Our target is a DUF956 family protein: MNKLLKFQTHNPLNQFVEKQVNANLFVNQLTAMAGSLTLGNTGVEFERQFKNGFIQIPYSEIKSVEVQIIFKKFYRGIFIETNEGQRFNFVTSKTKDLVHVFNRKLPSGKVKRYVHKKKARQ

Our starting nanobody, numbered sequentially along the chain, is: QVQLVESGGGLVQAGGSLRLSCVVSGSLFGAVGMGWYRQAPGKQRELVAAITTDGTTDYVDSVKGRFTISKDNAKKTVYLQMNSLKPEDTADYFCNLKFGKRVIFLVWGQGTQVTVSS

Modelled complex:
């Protein structure tokens, strides 16, 4: 609780950039937030276009990366699920490039194809 | 999507008071706390006050006793009551929301300017 004063800012996650792409973030909605998605030596960073939002995801906190493929051939984007239970959907034309980086950075089995579940009435 | 809009800034004489407001639109699910930050020209953005979702507050020493952070959950609004203002308090004031502990998700507002004249 007394650590709230260290709430001030966040340190950069990465010292070295491996890939940086433009991406749209979708969070539980069809509404997109445009920004810059960076994969670096330590993890994933996303900065919204007008610097009014920021995400940092260490690779060690990634539970899974699910790759969205539509019409059996178009790589739309990814879902990142974290150990804390957050889920981020990043949409970009550079999805294949991101997958190559994730395959190098993450343990085997964490990168998988997104399987769209039929909506149950729940 | 979460958006923050600050208001209540302005020009005030030293010794005066202002109340800043930060209205949150969108879901607060997963939020761990809110903060007020300020940034003077040429300086880094610094924390001024923070409040957790359970209502615990904390302040930087330079504003203790003068500033009070509070929230109204029904209005999704965070306040900063600023009393006994000094010229050194002149800055852009920003609110933010922090989600997550090890996975950081921060949302910032656009800021509101406070100018304290002597």
């Amino acid at each position: 609780m007394n650590k709230l004063l260290k709430f001030q800012t966040h340190n950069p996650l990465n010292q070295f950039v491996e890939k940086q792409v433009n991406a749209n973030l979708f969070v539980n909605q069809l509404t997109a937030m445009a920004g810059s998605l960076t994969l670096g030596n330590t993890g994933v960073e996303f900065e919204r276009q007008f610097k009014n939002g920021f995400i940092q995801i260490p690779y060690s906190e990634i539970k899974s990366v699910e790759v969205q493929i539509i019409f059996k051939k178009f790589y739309r984007g990814i879902f990142i699920e974290t150990n804390e239970g957050q889920r981020f959907n990043f949409v970009t034309s550079k999805t294949k490039d991101l997958v190559h980086v994730f395959n190098r950075k993450l343990p085997s089995g964490k990168v998988k194809r997104y399987v769209h579940k039929k909506k149950a009435r729940q | 999507q979460v958006q923050l809009v600050e208001s209540g800034g302005g020009l005030v004489q030293a010794g005066g008071s202002l109340r800043l407001s930060c209205v949150v639109s969108g879901s607060l699910f997963g939020a761990v706390g809110m903060g007020w930050y300020r940034q003077a020209p040429g300086k880094q953005r610094e924390l001024v006050a923070a409040i957790t979702t359970d209502g615990t507050t904390d302040y930087v020493d330079s504003v203790k006793g003068r500033f009070t952070i509070s929230k109204d959950n029904a209005k999704k609004t965070v306040y900063l009551q600023m009393n006994s203002l000094k010229p050194e308090d002149t800055a852009d004031y920003f609110c933010n929301l922090k989600f997550g502990k090890r996975v950081i998700f921060l949302v910032w507002g656009q800021g509101t300017q406070v100018t304290v004249s002597s």

Every structure and binding effect I describe is a computed prediction, with nothing measured.

We begin by changing the binder's lysine 98 to arginine and lysine 101 to glutamate, both in the CDR3 loop. Lys98 rests against target Phe7, and the Lys101 backbone hydrogen-bonds to target Glu84. The short version for this pair: worse predicted binding. No reliable pose emerges to explain why, and the starting design remains our baseline, the one we build on.

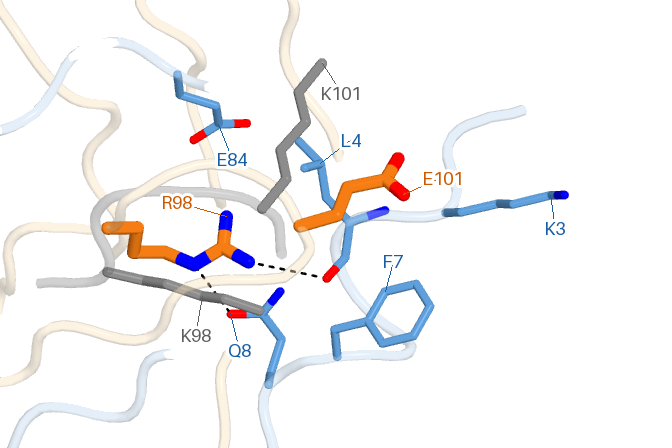
Lysine 98 to arginine and lysine 101 to glutamate, with old side chains gray, new ones orange, and target residues, including Phe7 and Glu84, blue. Throughout, dashed lines are the polar contacts of just the one model drawn; only those that persist from model to model count as bonds in the text.

Next, in CDR3, come glycine 100 to asparagine and isoleucine 104 to threonine. Gly100 grazes target Glu84 and Gln86, while Ile104 pairs backbones with target Gln56. The predicted binding outcome, against the baseline, is a large loss. The pose is uncertain. Perhaps the loop needs glycine's flexibility, a larger hydrophobic residue at 104, or both.

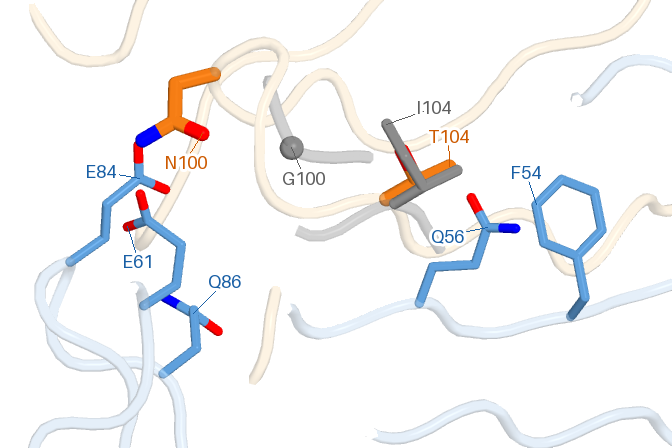
Glycine 100 to asparagine and isoleucine 104 to threonine, with target Phe54, Gln56, Glu84 and Gln86.

Now take arginine 102 to phenylalanine. This CDR3 arginine forms a salt bridge with target Glu61 and lies against target Glu84. Bottom line on this change: poorer predicted binding. The binder can't be placed with confidence, but two acidic neighbors plausibly prefer a positive charge to an aromatic ring.

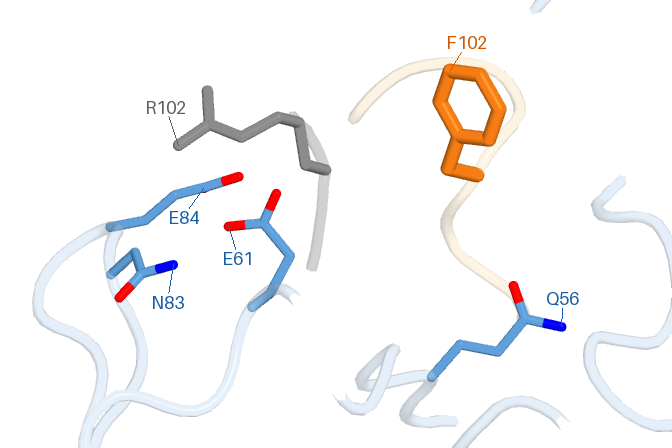
Arginine 102 to phenylalanine, laid onto the baseline pose, with target Glu61 and Glu84.

Suppose we change lysine 101 to serine and arginine 102 to aspartate. Both original backbones bond to target Glu84, and Arg102 has its bridge to target Glu61. Honestly, this mutant looks like a big step backward in the prediction. There's no dependable pose. Aspartate may be repelled by those glutamates, though the serine could also contribute.

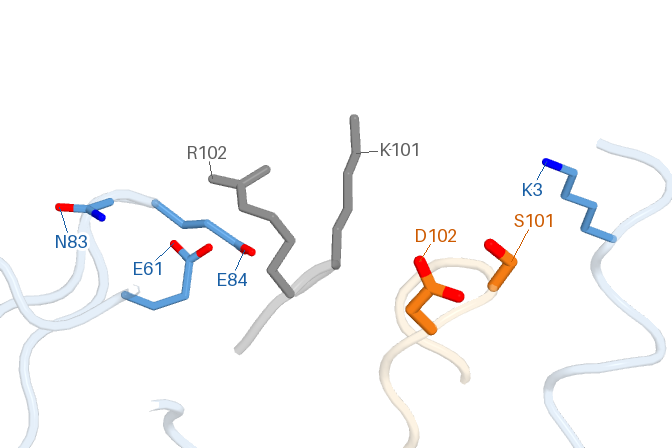
Lysine 101 to serine and arginine 102 to aspartate, laid onto the baseline pose, with target Lys3, Glu61 and Glu84.

At the base of CDR3, we change asparagine 96 to threonine. Asn96 only brushes target Phe7. Following this change, the target is expected to be bound better than by the baseline. Thr96 hardly reaches Phe7 either. Elsewhere, binder Trp108 gains contact with target Lys51 and Gly53, while binder Tyr37 loses its hydrogen bond to Phe7. The benefit may be indirect, and we carry Thr96 forward.

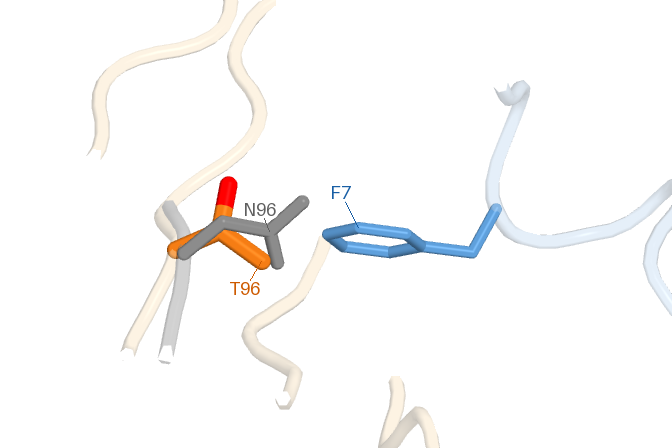
Asparagine 96 to threonine, with target Phe7.

Then we try lysine 101 to glutamate and isoleucine 104 to methionine. Lys101 bonds through its backbone to target Glu84; Ile104 touches target Phe54 and pairs backbones with target Gln56. Consider this combination, which tends to improve modelled binding. Both backbone bonds survive, Glu101 forms a salt bridge with target Lys6, and Met104 reaches the target's Lys6, Phe7, Phe54 and Gln56. Charge pairing and a flexible hydrophobic chain may both help, though Glu101 was also in our unsuccessful first pair. Both changes join the baseline.

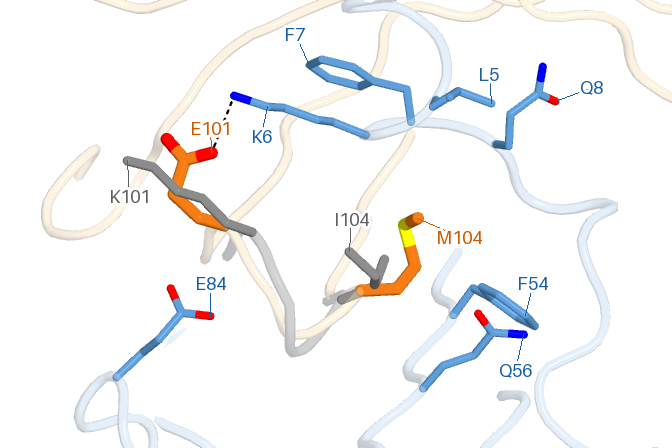
Lysine 101 to glutamate and isoleucine 104 to methionine, with target Lys6, Phe7, Phe54 and Gln56.

What about valine 103 to histidine? This CDR3 valine nestles against target Ile57 and Thr82. The short version for histidine: much worse expected binding. No convincing pose appears; my guess is that a bigger, more polar ring fits this spot poorly.

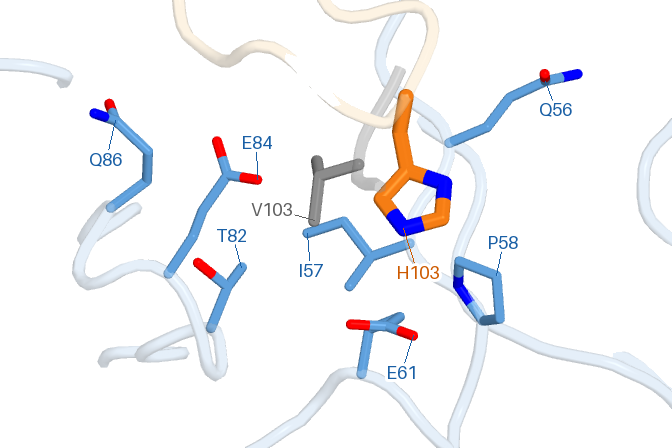
Valine 103 to histidine, with target Ile57, Thr82 and Glu84.

Further along CDR3, we change leucine 106 to arginine. Leu106 touches target Phe7 and pairs backbones with target Phe54. Relative to the baseline, the computed binding outcome is a heavy loss. Yet Arg106 keeps the pairing, touches both residues and hydrogen-bonds to the Phe7 backbone. Placing a charge among aromatic rings may be costly, and binder Val2 and Phe99 also lose interactions with target Gln29.

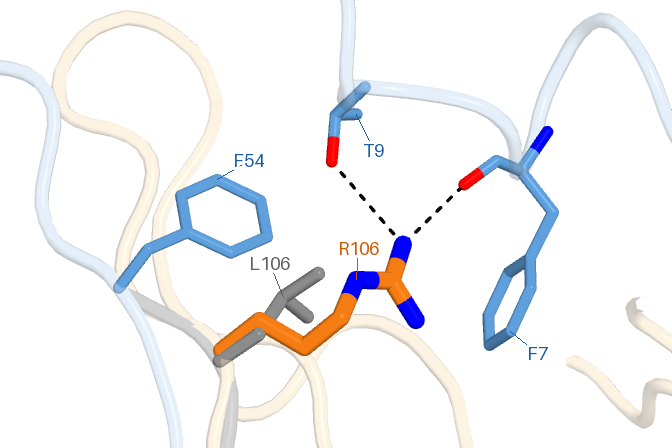
Leucine 106 to arginine, with target Phe7, Thr9 and Phe54.

Our next design combines phenylalanine 99 to glutamine with leucine 106 to histidine. In CDR3, Phe99 leans on target Gln29, and Leu106 on target Phe7. Bottom line on the pair: far poorer predicted binding. Gln99 finds no lasting partner, His106 sits against target Phe7 and Phe54, and binder Glu101 loses its bridge to target Lys6. Polarity at 106 may again be unwelcome, but either change could be responsible.

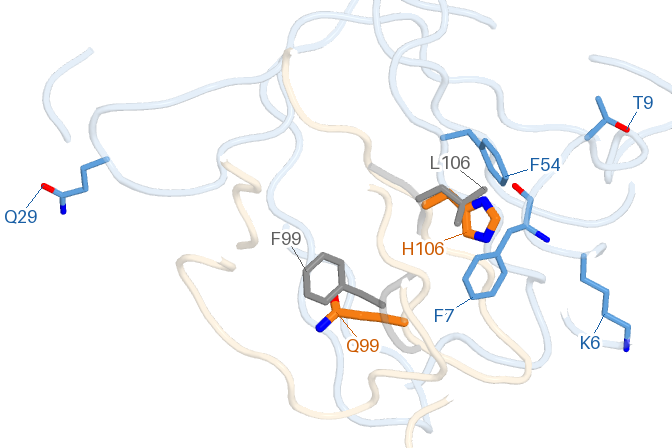
Phenylalanine 99 to glutamine and leucine 106 to histidine, with target Phe7, Gln29 and Phe54.

Now we change phenylalanine 99 to threonine and glycine 100 to histidine. Phe99 contacts target Gln29, while Gly100 skims target Glu84 and Gln86. Honestly, the modelled mutant looks like a major step backward. Without a trustworthy pose, I can only suggest that losing the phenyl ring or crowding the glycine's position disturbs the loop.

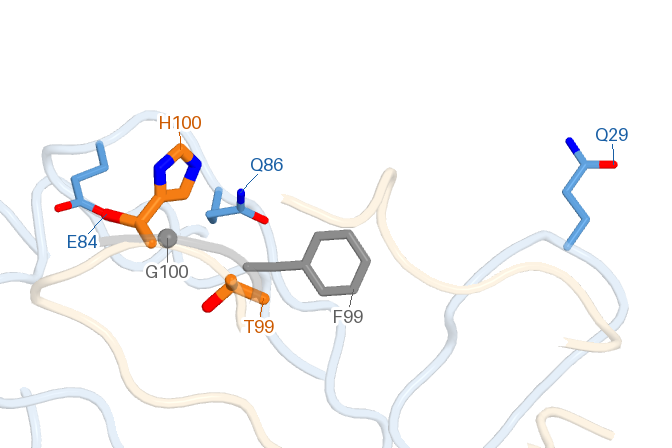
Phenylalanine 99 to threonine and glycine 100 to histidine, with target Gln29, Glu84 and Gln86.

Take glutamate 101 to tyrosine with valine 103 to tyrosine. Glu101 bridges to target Lys6, and Val103 meets target Ile57 and Thr82. Following these changes, the target is predicted to be bound far worse than by the baseline. The pose is unresolved. Tyrosine can't form that salt bridge, and a ring at 103 may again be too bulky.

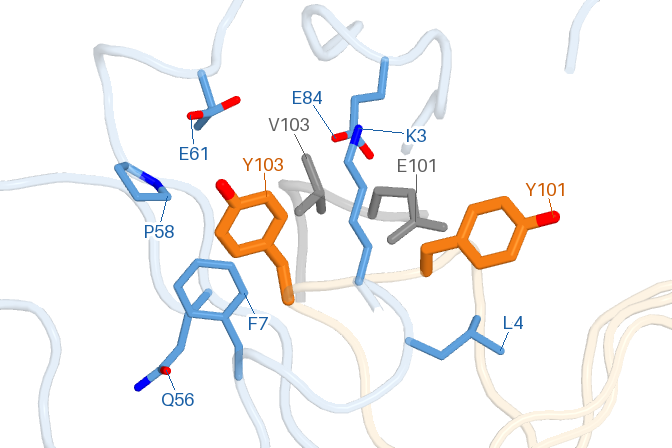
Glutamate 101 to tyrosine and valine 103 to tyrosine, with target Phe7, Gln56, Glu61 and Glu84.

Over in CDR2, we change aspartate 58 to valine. Asp58 lies against Lys3 and Leu4 in a target helix. Consider this change, which tends to strengthen predicted binding. Val58 keeps the Lys3 contact and binder Tyr37 settles against target Phe7, though binder Trp108 loses its backbone bond to target Asn52. Valine may suit the hydrocarbon stretch of lysine, and it sheds water more easily than aspartate. Val58 enters the baseline.

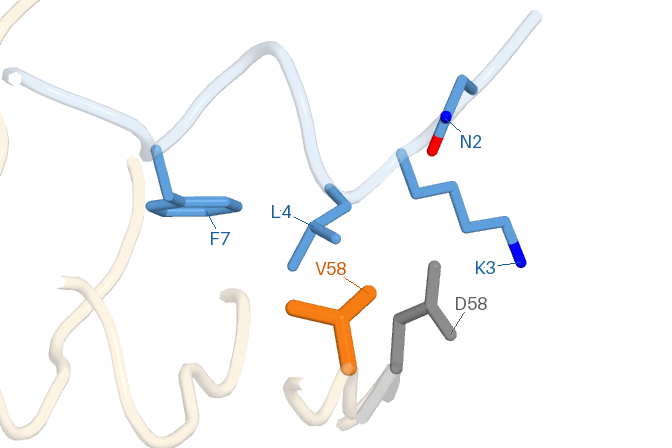
Aspartate 58 to valine, with target Lys3 and Leu4.

Back in CDR3, we try phenylalanine 105 to glutamine. Phe105 sits among the target's Val27, Gln29, Leu30, Ile55 and Phe88. The short version here: binding is predicted to be far weaker. Gln105 retains only Ile55, and the binder shifts position. A polar amide probably can't replace a large ring in this mostly hydrophobic patch.

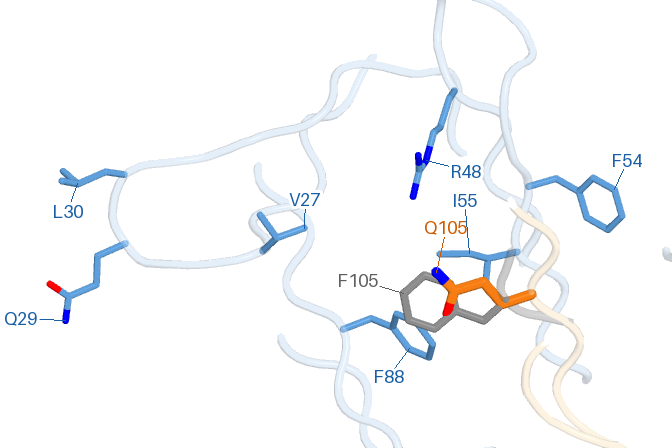
Phenylalanine 105 to glutamine, with target Val27, Leu30, Ile55 and Phe88.

Next come glycine 33 to alanine, in CDR1, and lysine 98 to arginine. Gly33 just grazes target Phe7, while Lys98 lies against target Lys6 and Phe7. The predicted binding outcome, compared with the baseline, is a wash. Both new residues touch Phe7, but Arg98 lacks the Lys6 contact. Gains and losses may cancel, and we keep neither change.

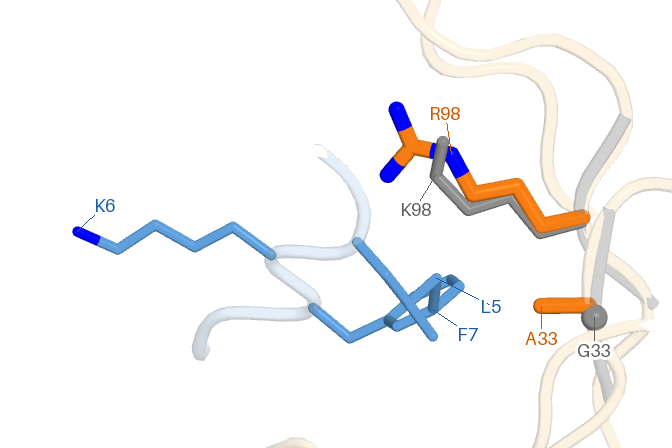
Glycine 33 to alanine and lysine 98 to arginine, with target Lys6 and Phe7.

Another design pairs alanine 31 to valine, in CDR1, with threonine 96 to asparagine. Neither existing residue has a persistent target contact. Bottom line on these two: much poorer computed binding. The replacements make no stable contact either, yet the binder moves, and its Val2 loses the backbone bond to target Gln29. Local contacts don't explain this result.

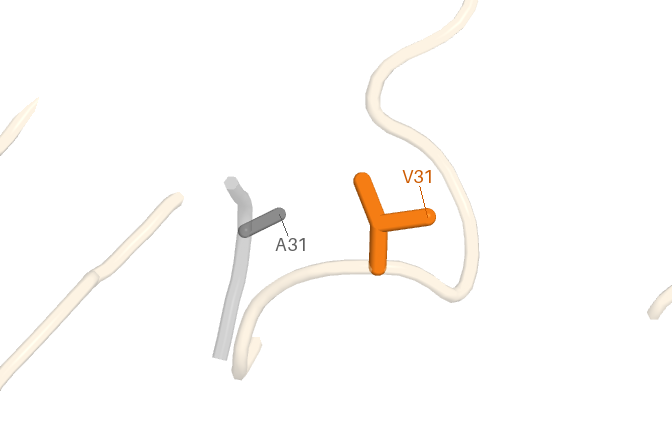
Alanine 31 to valine, with the old binder laid onto the new pose and no target residue near enough to draw.

Now we try phenylalanine 29 to tyrosine in CDR1 and valine 107 to leucine in CDR3. Binder Phe29 brushes target Gln29, and Val107 rests on target Leu30. Honestly, this mutant looks like a step backward in predicted binding. Tyr29 gains a backbone hydrogen bond to Gln29 and Leu107 still meets Leu30. The cost may lie elsewhere, as binder Leu47 and Thr56 lose touch with the target's first helix.

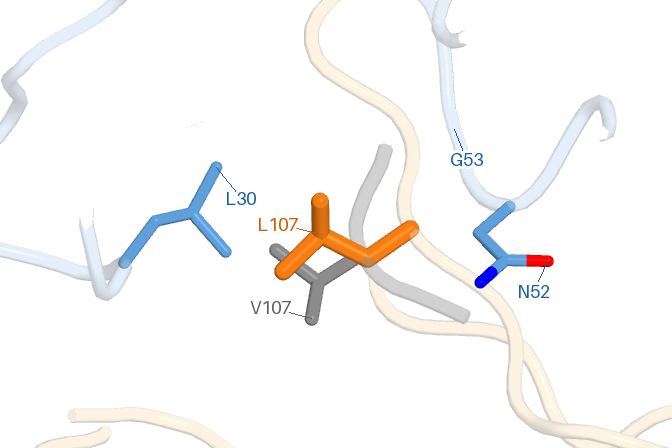
Valine 107 to leucine, with target Leu30, Asn52 and Gly53.

Then come threonine 52 to glycine, in CDR2, and valine 107 to threonine. Thr52 contacts target Phe7, and Val107 target Leu30. Following these changes, the target is expected to be bound much less well than by the baseline. The pose moves, Gly52 holds no contact, and Thr107 hydrogen-bonds to target Arg48 and Asn52. Those bonds apparently don't repay the lost packing.

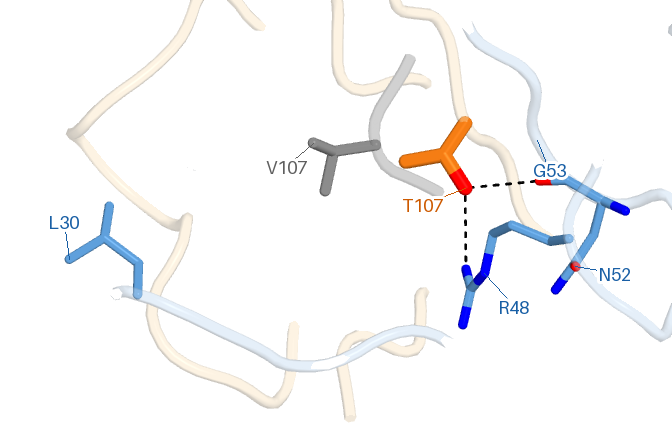
Valine 107 to threonine, with target Leu30, Arg48 and Asn52.

We turn to glycine 33 to aspartate and valine 58 to serine. Gly33 scarcely reaches target Phe7, while Val58 rests on target Lys3. Consider this pair, which tends to worsen modelled binding sharply. In an altered pose, Asp33 presses against Phe7 and Ser58 only skims target Asn2 and Lys3. A charge beside the ring, reduced packing at 58, or both could be the cause.

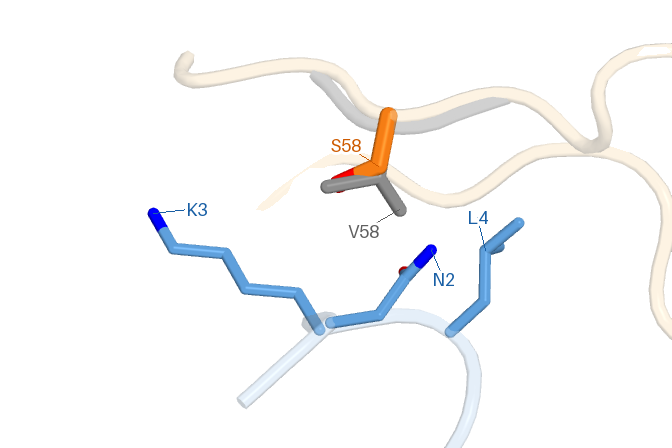
Valine 58 to serine, with the old binder laid onto the new pose, beside target Asn2, Lys3 and Leu4.

Now we combine threonine 96 to asparagine with lysine 98 to arginine. Thr96 has no regular target partner, and Lys98 touches target Lys6 and Phe7. The short version for this combination: better predicted binding. Asn96 grazes target Thr9, Arg98 hydrogen-bonds to the Lys6 backbone, and binder Arg102 adds a salt bridge to target Glu84. Earlier designs making either change brought no gain, so the benefit seems to depend on context. We keep both.

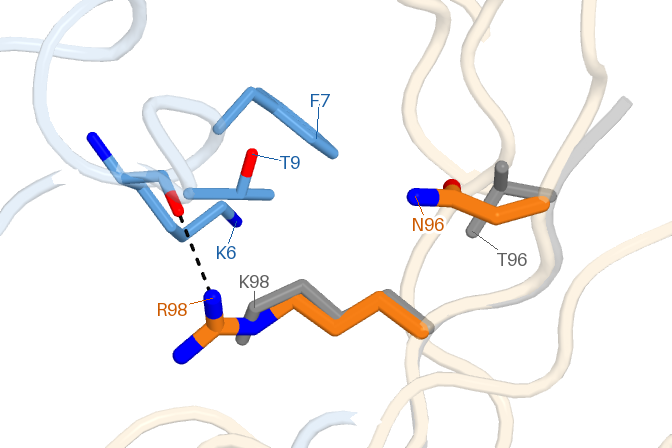
Threonine 96 to asparagine and lysine 98 to arginine, with target Lys6, Phe7 and Thr9.

That gives our best design, predicted to bind far better than the start, with a confidently modelled interface. It carries Val58, Arg98, Glu101 and Met104, with position 96 back to asparagine.

Its sequence is: QVQLVESGGGLVQAGGSLRLSCVVSGSLFGAVGMGWYRQAPGKQRELVAAITTDGTTVYVDSVKGRFTISKDNAKKTVYLQMNSLKPEDTADYFCNLRFGERVMFLVWGQGTQVTVSS

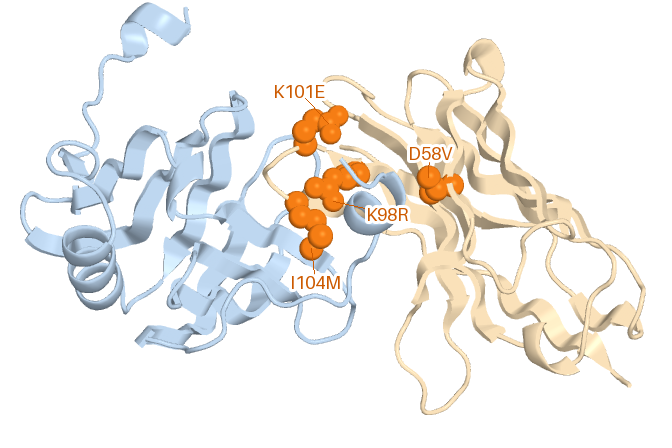
The final complex, with the target pale blue, the binder pale orange, and side chains that differ from the start as orange spheres.

So what does this target want? The predictions favor a CDR3 that pairs its backbone, at 104 and 106, with the target strand bearing Gln56 and Phe54. Along that stretch they favor hydrophobic side chains: compact valine at 103, methionine at 104, phenylalanine at 105 and leucine at 106. Nearby, they favor complementary charges, with binder Arg102 facing target Glu61 and Glu84, and binder Glu101 facing target Lys6. Against the target's first helix, they prefer valine at binder position 58 and, in this setting, arginine at 98. Remember that the support for Arg98, Glu101 and Met104 comes only from paired changes.

The predictions argue against rings at binder position 103, polar replacements at 105 or 106, and removing the positive charge at 102. More tentatively, they favor leaving the binder's Thr52, Phe99, Gly100 and Val107 alone, and keeping existing hydrophobic packing even when a new hydrogen bond is on offer.